Client: The most distinctive residue of this site is a tryptophan on one of the target's strands. The target is a chromo domain-containing protein from the Fusarium sambucinum species complex, and the sequence I have may be only one domain of it. The binder is a minibinder of 86 residues.
Target sequence: MANRNHTAYFYEPGQGPRPYMPFAGSNDSDVEIISHCINRTDCTVEMWVTWCNGSQTMLCSEYDVQTVKPNKVYEYWRNLGGRFSTTGLSMYHVFDIIDECRSKYHVRWTGYDEDEATWESKVKIKRICPRAVLDWRYCKRETVSTLTNVV
Starting binder: MNFGYDEAKTPEGQLYNARELLEHLRELAEEGGNPKKIIKYLKIVRKQLEKVKESDDPDISEEAERLIKEVDELIEKLEKEVEESQ

Modelled complex:
Amino acid sequence: MANRNHTAYFYEPGQGPRPYMPFAGSNDSDVEIISHCINRTDCTVEMWVTWCNGSQTMLCSEYDVQTVKPNKVYEYWRNLGGRFSTTGLSMYHVFDIIDECRSKYHVRWTGYDEDEATWESKVKIKRICPRAVLDWRYCKRETVSTLTNVV
Amino acid sequence: MNFGYDEAKTPEGQLYNARELLEHLRELAEEGGNPKKIIKYLKIVRKQLEKVKESDDPDISEEAERLIKEVDELIEKLEKEVEESQ
Repeated sequence: MANRNHTAYFYEPGQGPRPYMPFAGSNDSDVEIISHCINRTDCTVEMWVTWCNGSQTMLCSEYDVQTVKPNKVYEYWRNLGGRFSTTGLSMYHVFDIIDECRSKYHVRWTGYDEDEATWESKVKIKRICPRAVLDWRYCKRETVSTLTNVV
Repeated sequence: MNFGYDEAKTPEGQLYNARELLEHLRELAEEGGNPKKIIKYLKIVRKQLEKVKESDDPDISEEAERLIKEVDELIEKLEKEVEESQ
């Protein structure tokens, strides 16, 4: 029963786990989120996604859909009147880190866009989502390395 | 080699996904979900099942045909609810 853990995702430096999503290359107008399911044990959401003019369908985690089609996730919740008012989920999961300052990370949350990102203690984020911190550090290292190689 | 992608390409995976989505939509209908939206999505499920029905495997084709009947019955029920609410 463990082989799904070995092949479910791939990892890229600075990006975190990246599942293969067959609709990632589709135009946004061709992709629709039509419904969701709530896992109340871990406070996560899965989304029913259709693409190829409605001929293909798949149940995907919200995190995975947001990785490849973020605006579709934001529009879906907006059209329902908000993620919290729809789901009642008050435990939030880190999506990624988008900026930092001396003692804090600017954190984007799964199901929420950059306008709703919050500044969180680095101590807290290193504790609850060390993968996001590692991905952020790698992303910054790659940017600096590229600039220094040009000079 | 992602499990979800490989299943979505096969008639077996497409049948499974369509059946699961139909059951999800049936639950939404029972919970009082918006019938016009549910009808729209049931038509998507129906279109997927018509494609699956073309499978060379008669077990898959026959199940797809059975599910199309279930989809049509639910659409008809919901269409009556929409008419009565107008």
What meets that tryptophan?

Consultant: It is Trp48 of the target, and three residues of the binder's first helix lie against it: Glu20, Leu21 and His24. Leu21 also reaches the target's Ile34, and His24 hydrogen-bonds to the target's Ser35. The second helix covers neighbouring strand and loop residues, while the loop before the first helix touches the target's Pro22. Nothing here is measured: the structures are computed, and each effect comes from comparing how a structure prediction model scores the interfaces.

Client: Start on the second helix, then. Gln48 of the binder rests against the target's Thr57. The first trial is Gln48→Lys. What happens?

Consultant: It is predicted to weaken binding severely, so the starting design remains the running best. The model cannot place Lys48 reliably. A likely reason is that lysine brings a positive charge to a spot where a neutral amide met a neutral threonine.

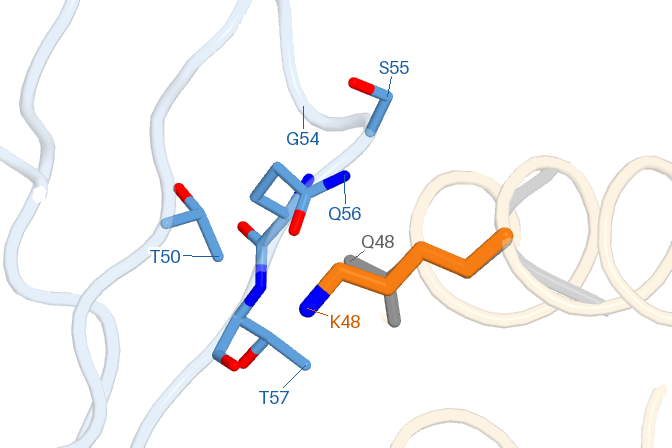
Close-up of Gln48→Lys, laid onto the earlier design's pose, with the old side chain gray, the new one orange and the target's Thr50, Gly54, Ser55, Gln56 and Thr57 blue. Here and below, any dashes link polar atoms that lie close in one sampled model; the text goes by what most predictions agree on, which may be fewer bonds.

Client: Next is the loop before the first helix, where the binder's Tyr5 sits against the target's Pro22. The trial is Tyr5→Arg.

Consultant: This one comes out behind in the prediction, by a plain margin, and Tyr5 stays. No dependable position emerges for Arg5. Perhaps the aromatic ring suits the proline better than a charged chain does, at least with the rest of this loop as it stands.

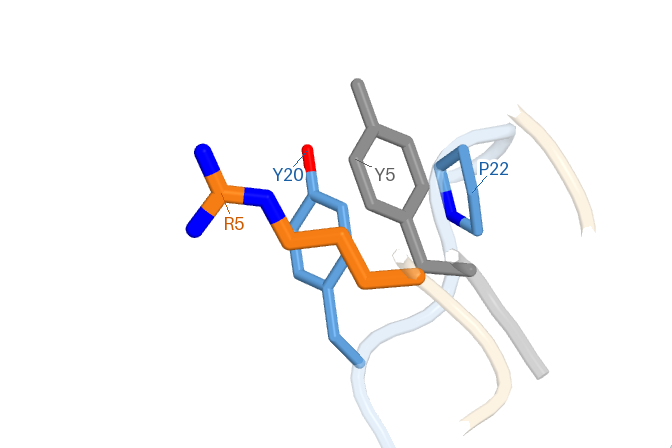
Close-up of Tyr5→Arg, with the target's Tyr20 and Pro22.

Client: At the very start of the same loop, Met1 has no steady contact with the target. What does Met1→Gln do?

Consultant: It is predicted to be neutral, and the running best is kept unchanged. Gln1 has no steady contact either, though the modelled pose shifts somewhat. A residue that touches nothing before or after has little obvious way to matter.

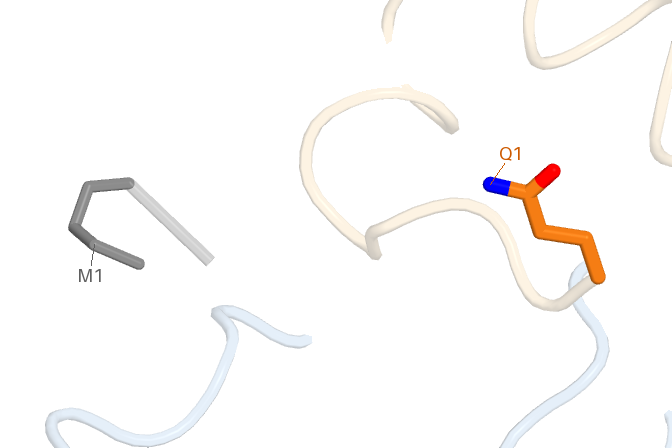
Close-up of Met1→Gln, with the old binder laid onto the new pose and no target residue close enough to be drawn.

Client: Now a double replacement in that loop: Phe3→Met with Tyr5→His. Phe3 has no steady contact, while Tyr5 lies against the target's Pro22.

Consultant: Together they are expected to reduce affinity, clearly though not drastically, and neither is carried forward. Both new side chains lack a trustworthy placement. Losing tyrosine's larger aromatic surface beside Pro22 may contribute, but the trial cannot divide the blame between the two positions.

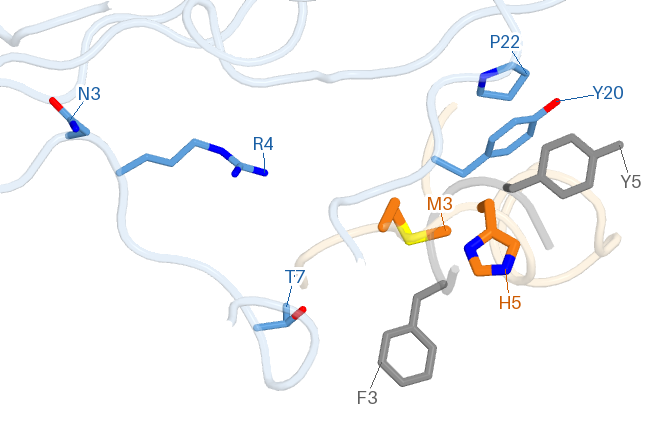
Close-up of Tyr5→His and Phe3→Met, with the target's Asn3, Arg4, Thr7, Tyr20 and Pro22.

Client: Ala8, further along the loop, makes only glancing contact with the target's Gln56. Suppose it becomes Ala8→Lys.

Consultant: The replacement is predicted to destabilize the complex, again by a plain margin, so Ala8 is retained. Lys8 has no settled position in the model. One inference is that a long, charged chain fits poorly where a very small, nonpolar one sat.

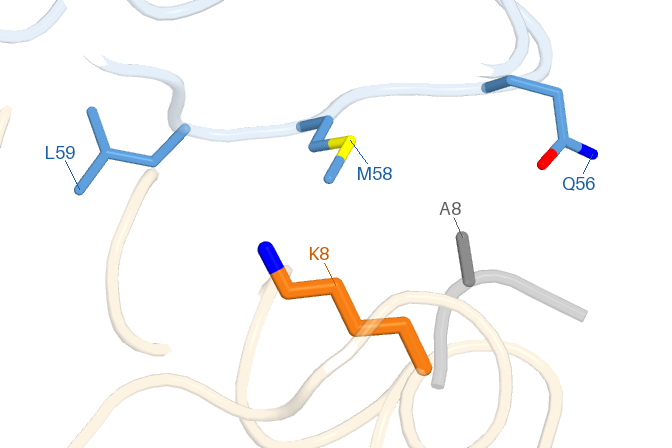
Close-up of Ala8→Lys, with the target's Gln56, Met58 and Leu59.

Client: On to the first helix. Asn17 of the binder lightly touches the target's Trp48 and Thr57. The trial is Asn17→Thr.

Consultant: Despite that light contact, the predicted effect is strongly deleterious, and the running best stands. Thr17 cannot be positioned with confidence. Threonine is still polar but lacks asparagine's amide, which may be what this spot needs.

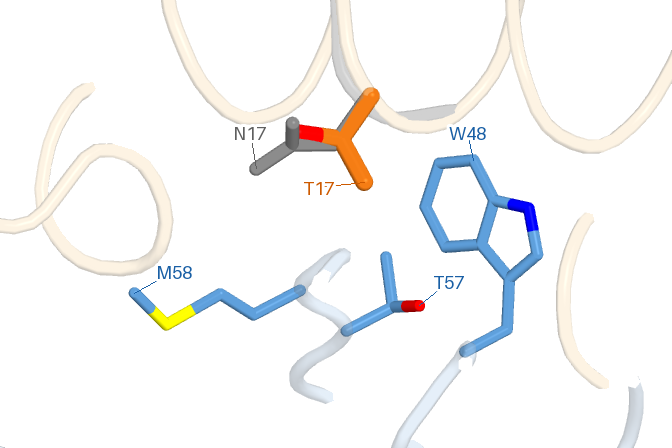
Close-up of Asn17→Thr, laid onto the earlier design's pose, with the target's Trp48, Thr57 and Met58.

Client: One turn further along that helix, Glu20 lies against the target's Trp48. What about reversing its charge with Glu20→Arg?

Consultant: It is predicted to be neutral, so Glu20 remains. Arg20 also rests against Trp48, and elsewhere the binder's Tyr5 gains contact with the target's Cys60. The kept contact suggests that the side chain's charge counts for little here.

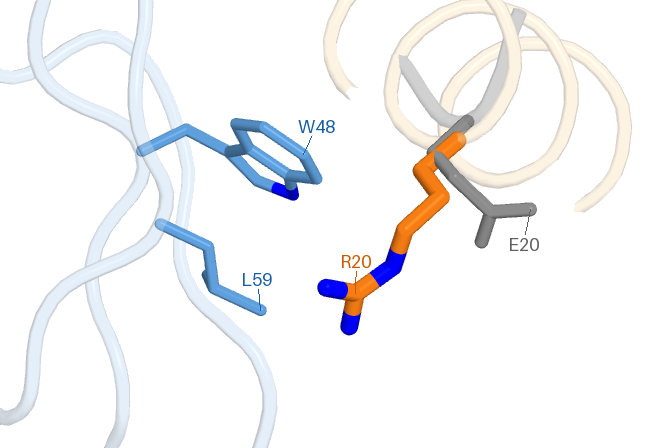
Close-up of Glu20→Arg, with the target's Trp48 and Leu59.

Client: Its neighbour Leu21 sits between the helix and the target's Ile34 and Trp48. The trial is Leu21→Trp, a larger nonpolar side chain.

Consultant: A large loss: it is expected to reduce affinity sharply, and leucine stays. The model finds no reliable placement for Trp21. Since the replacement is also largely nonpolar, its bulk is the likelier problem.

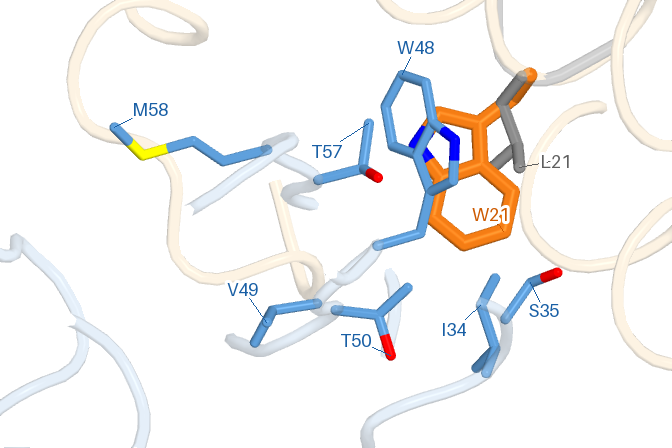
Close-up of Leu21→Trp, laid onto the earlier design's pose, with the target's Ile34, Ser35, Trp48, Val49, Thr50, Thr57 and Met58.

Client: Back to Asn17, with its light touch on the target's Trp48 and Thr57. This time it is Asn17→Ser.

Consultant: It falls far behind in the prediction, as threonine did, and asparagine is kept. Ser17 is not placed with any certainty. Serine is small and polar but also lacks the amide, so the same inference holds.

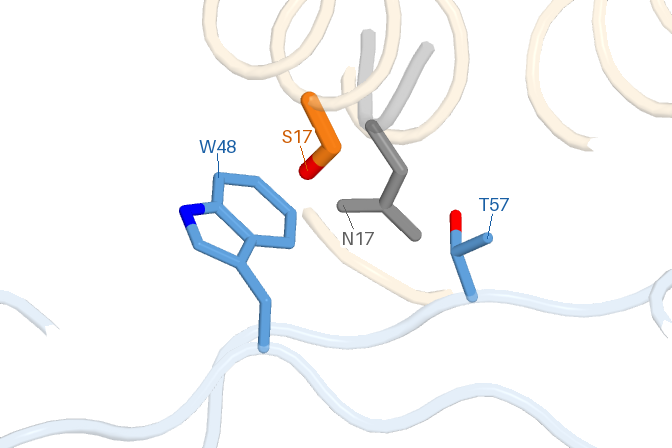
Close-up of Asn17→Ser, with the target's Trp48 and Thr57.

Client: The next trial pairs Asn17→Asp with His24→Phe. Asn17 has the contacts just described; His24 hydrogen-bonds to the target's Ser35 and lies against Ser35 and Trp48.

Consultant: The pair is predicted to weaken binding severely, and both original residues stay. Neither newcomer has a dependable position. Aspartate swaps the amide for a negative charge, and phenylalanine cannot replace histidine's side-chain hydrogen bond, but their shares of the loss cannot be separated.

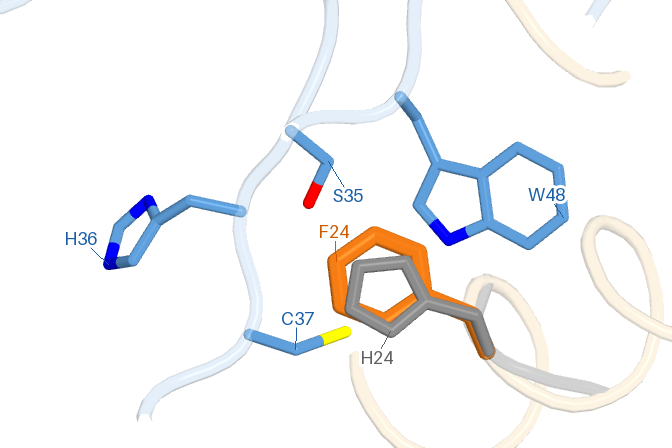
Close-up of His24→Phe from the paired trial, laid onto the earlier design's pose, with the target's Ser35, His36, Cys37 and Trp48.

Client: Return to the loop for another pair: Ala8→Pro with Lys9→Asp. Ala8 only grazes the target's Gln56, and Lys9 has no steady contact.

Consultant: Together they are predicted to strengthen binding, by a plain margin, and both are carried forward into a new running best. Pro8 now lies against the target's Tyr20, Pro22 and Met58. Asp9 hydrogen-bonds to Tyr20 and touches Pro22. Elsewhere, the binder's Tyr5 meets the target's Pro19, and Gln14 hydrogen-bonds to Gln56. The likely gain is that a loop with little grip now has both nonpolar and polar contacts, though credit belongs to the pair.

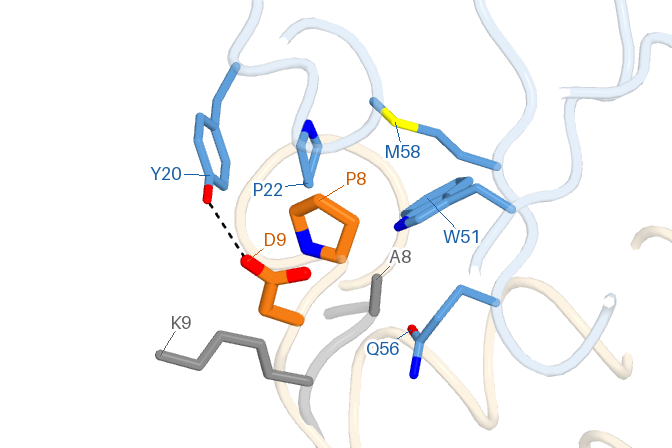
Close-up of Ala8→Pro and Lys9→Asp, with the target's Tyr20, Pro22, Trp51, Gln56 and Met58.

Client: With Pro8 and Asp9 in place, Leu21 reaches the target's Ile34, Trp48 and Thr57. The trial is Leu21→Ala.

Consultant: It is predicted to destabilize the complex greatly, so the running best does not change. Ala21 has no confident placement. Alanine is nonpolar but much smaller, and probably cannot cover the surface that leucine did.

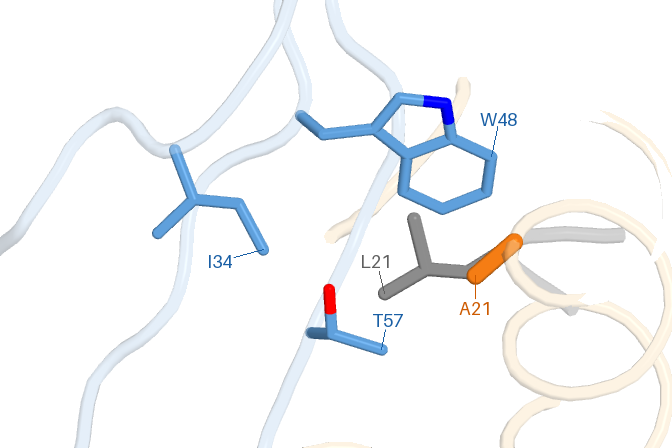
Close-up of Leu21→Ala, laid onto the earlier design's pose, with the target's Ile34, Trp48 and Thr57.

Client: Now Leu21→Gln together with His24→Asn. Leu21 has those same three contacts; His24 hydrogen-bonds to the target's Ser35 and lies against Trp48.

Consultant: Both are rejected, because the pair is expected to reduce affinity by a large margin. The model settles on no firm position for either. Glutamine puts a polar amide where leucine met nonpolar surface, which may hurt, but how much His24→Asn adds is unknown.

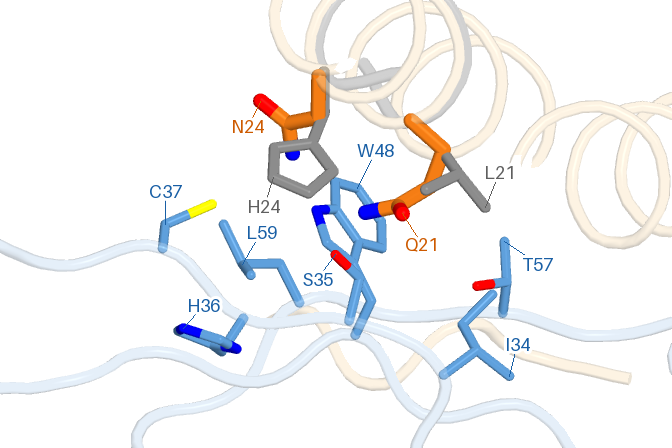
Close-up of His24→Asn and Leu21→Gln, laid onto the earlier design's pose, with the target's Ile34, Ser35, His36, Cys37, Trp48, Thr57 and Leu59.

Client: Leu21 once more, against the target's Ile34, Trp48 and Thr57, and alone this time: Leu21→His.

Consultant: Strongly deleterious, by the prediction, and leucine holds its place. His21 is left without a trustworthy position. Histidine has a ring but is more polar than leucine, a plausible mismatch with Ile34.

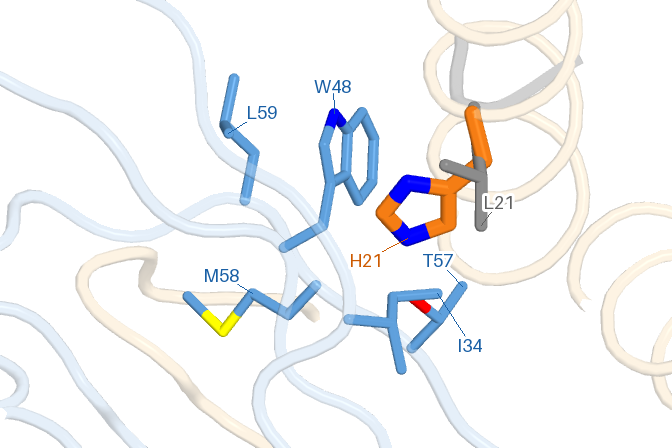
Close-up of Leu21→His, laid onto the earlier design's pose, with the target's Ile34, Trp48, Thr57, Met58 and Leu59.

Client: On the second helix, Tyr41 of the binder lies against the target's Ile34. What follows from Tyr41→Asp?

Consultant: It comes out behind in the prediction, plainly, and is not kept. The pose shifts, and Asp41 hydrogen-bonds to the target's Trp119 instead. Three contacts disappear: the binder's Tyr5 with Pro19, Gln14 with Gln56 and Ile44 with Gly54. A small, charged side chain is probably a poor partner for Ile34.

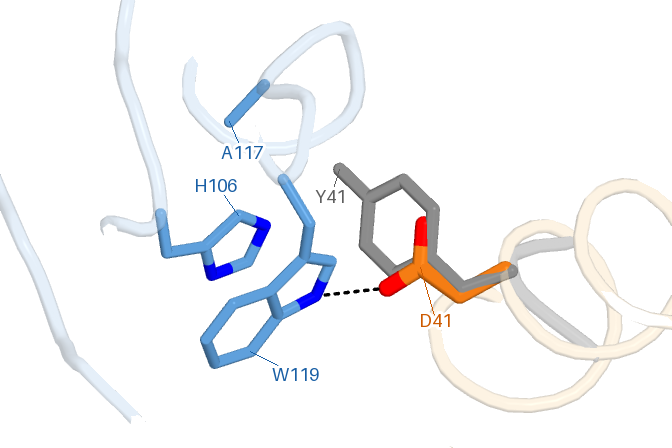
Close-up of Tyr41→Asp, with the old binder laid onto the new pose and the target's His106, Ala117 and Trp119.

Client: Tyr5→Arg returns, now beside Pro8 and Asp9. In this running best, Tyr5 sits against the target's Pro19.

Consultant: This time it is predicted to strengthen binding by a large margin, and Arg5 joins Pro8 and Asp9 in the running best. Arg5 itself only brushes the target's Tyr20 and Met58. Far away, the binder's Gln48 gains a hydrogen bond to the backbone of Gly54. These contacts do not fully explain so large a gain, but the reversal shows that the effect of Arg5 depends on the residues around it.

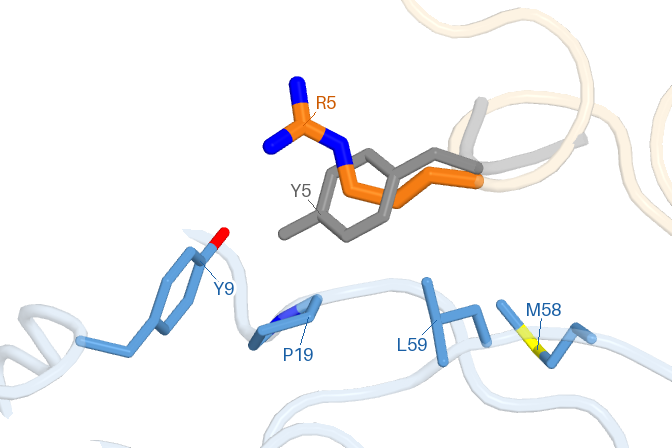
Close-up of Tyr5→Arg beside Pro8 and Asp9, with the target's Tyr9, Pro19, Met58 and Leu59.

Client: And Tyr41, still against the target's Ile34, becomes Tyr41→Met.

Consultant: It is predicted to be beneficial, by a plain margin, and is carried forward. Met41 keeps the contact with Ile34. A flexible, nonpolar side chain may suit isoleucine better than tyrosine, which carries a polar hydroxyl.

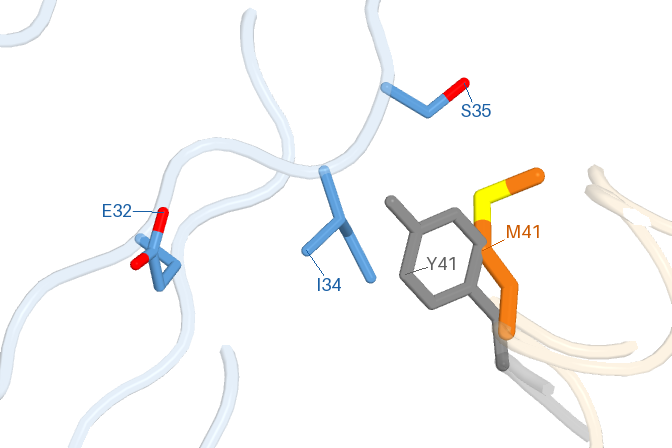
Close-up of Tyr41→Met, with the target's Glu32, Ile34 and Ser35.

Client: Where does that leave the design?

Consultant: This last version is the overall best, and its predicted binding is far stronger than the starting design's. It carries Arg5, Pro8, Asp9 and Met41.
Final binder: MNFGRDEPDTPEGQLYNARELLEHLRELAEEGGNPKKIIKMLKIVRKQLEKVKESDDPDISEEAERLIKEVDELIEKLEKEVEESQ

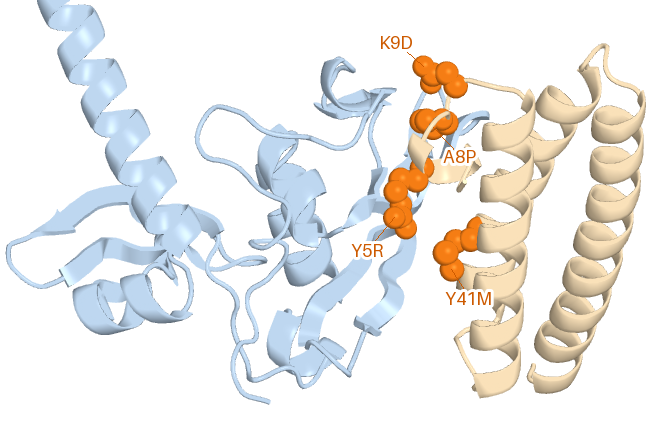
The whole final complex, with the target pale blue, the binder pale orange and the side chains that differ from the start shown as orange spheres.

Client: So what does this target want from a binder?

Consultant: The predictions favor a first helix that keeps three residues. Position 21 needs leucine, a mid-sized nonpolar side chain against Trp48 and Thr57: tryptophan, alanine and histidine all lose heavily there, as does glutamine in a pair. Position 17 needs asparagine, which in the final model hydrogen-bonds to the backbone of Thr57; threonine and serine fail alone, and aspartate fails in a pair. Histidine at 24 looks worth keeping for its hydrogen bond to Ser35, but it was only ever replaced alongside another residue. Position 20 is more forgiving, since glutamate and arginine score alike beside Trp48.

Client: And the second helix and the loop?

Consultant: On the second helix, position 41 favors a nonpolar side chain against Ile34, with methionine ahead of tyrosine and aspartate to be avoided. Position 48 favors neutral glutamine, which reaches Thr57 and the backbone of Gly54, over charged lysine. In the loop, proline at 8 and aspartate at 9 are favored as a pair for meeting Tyr20 and Pro22, while lysine at 8 is not. Arginine at 5 is favored only with that pair present, so a replacement that fails in one background deserves another trial once its neighbours change.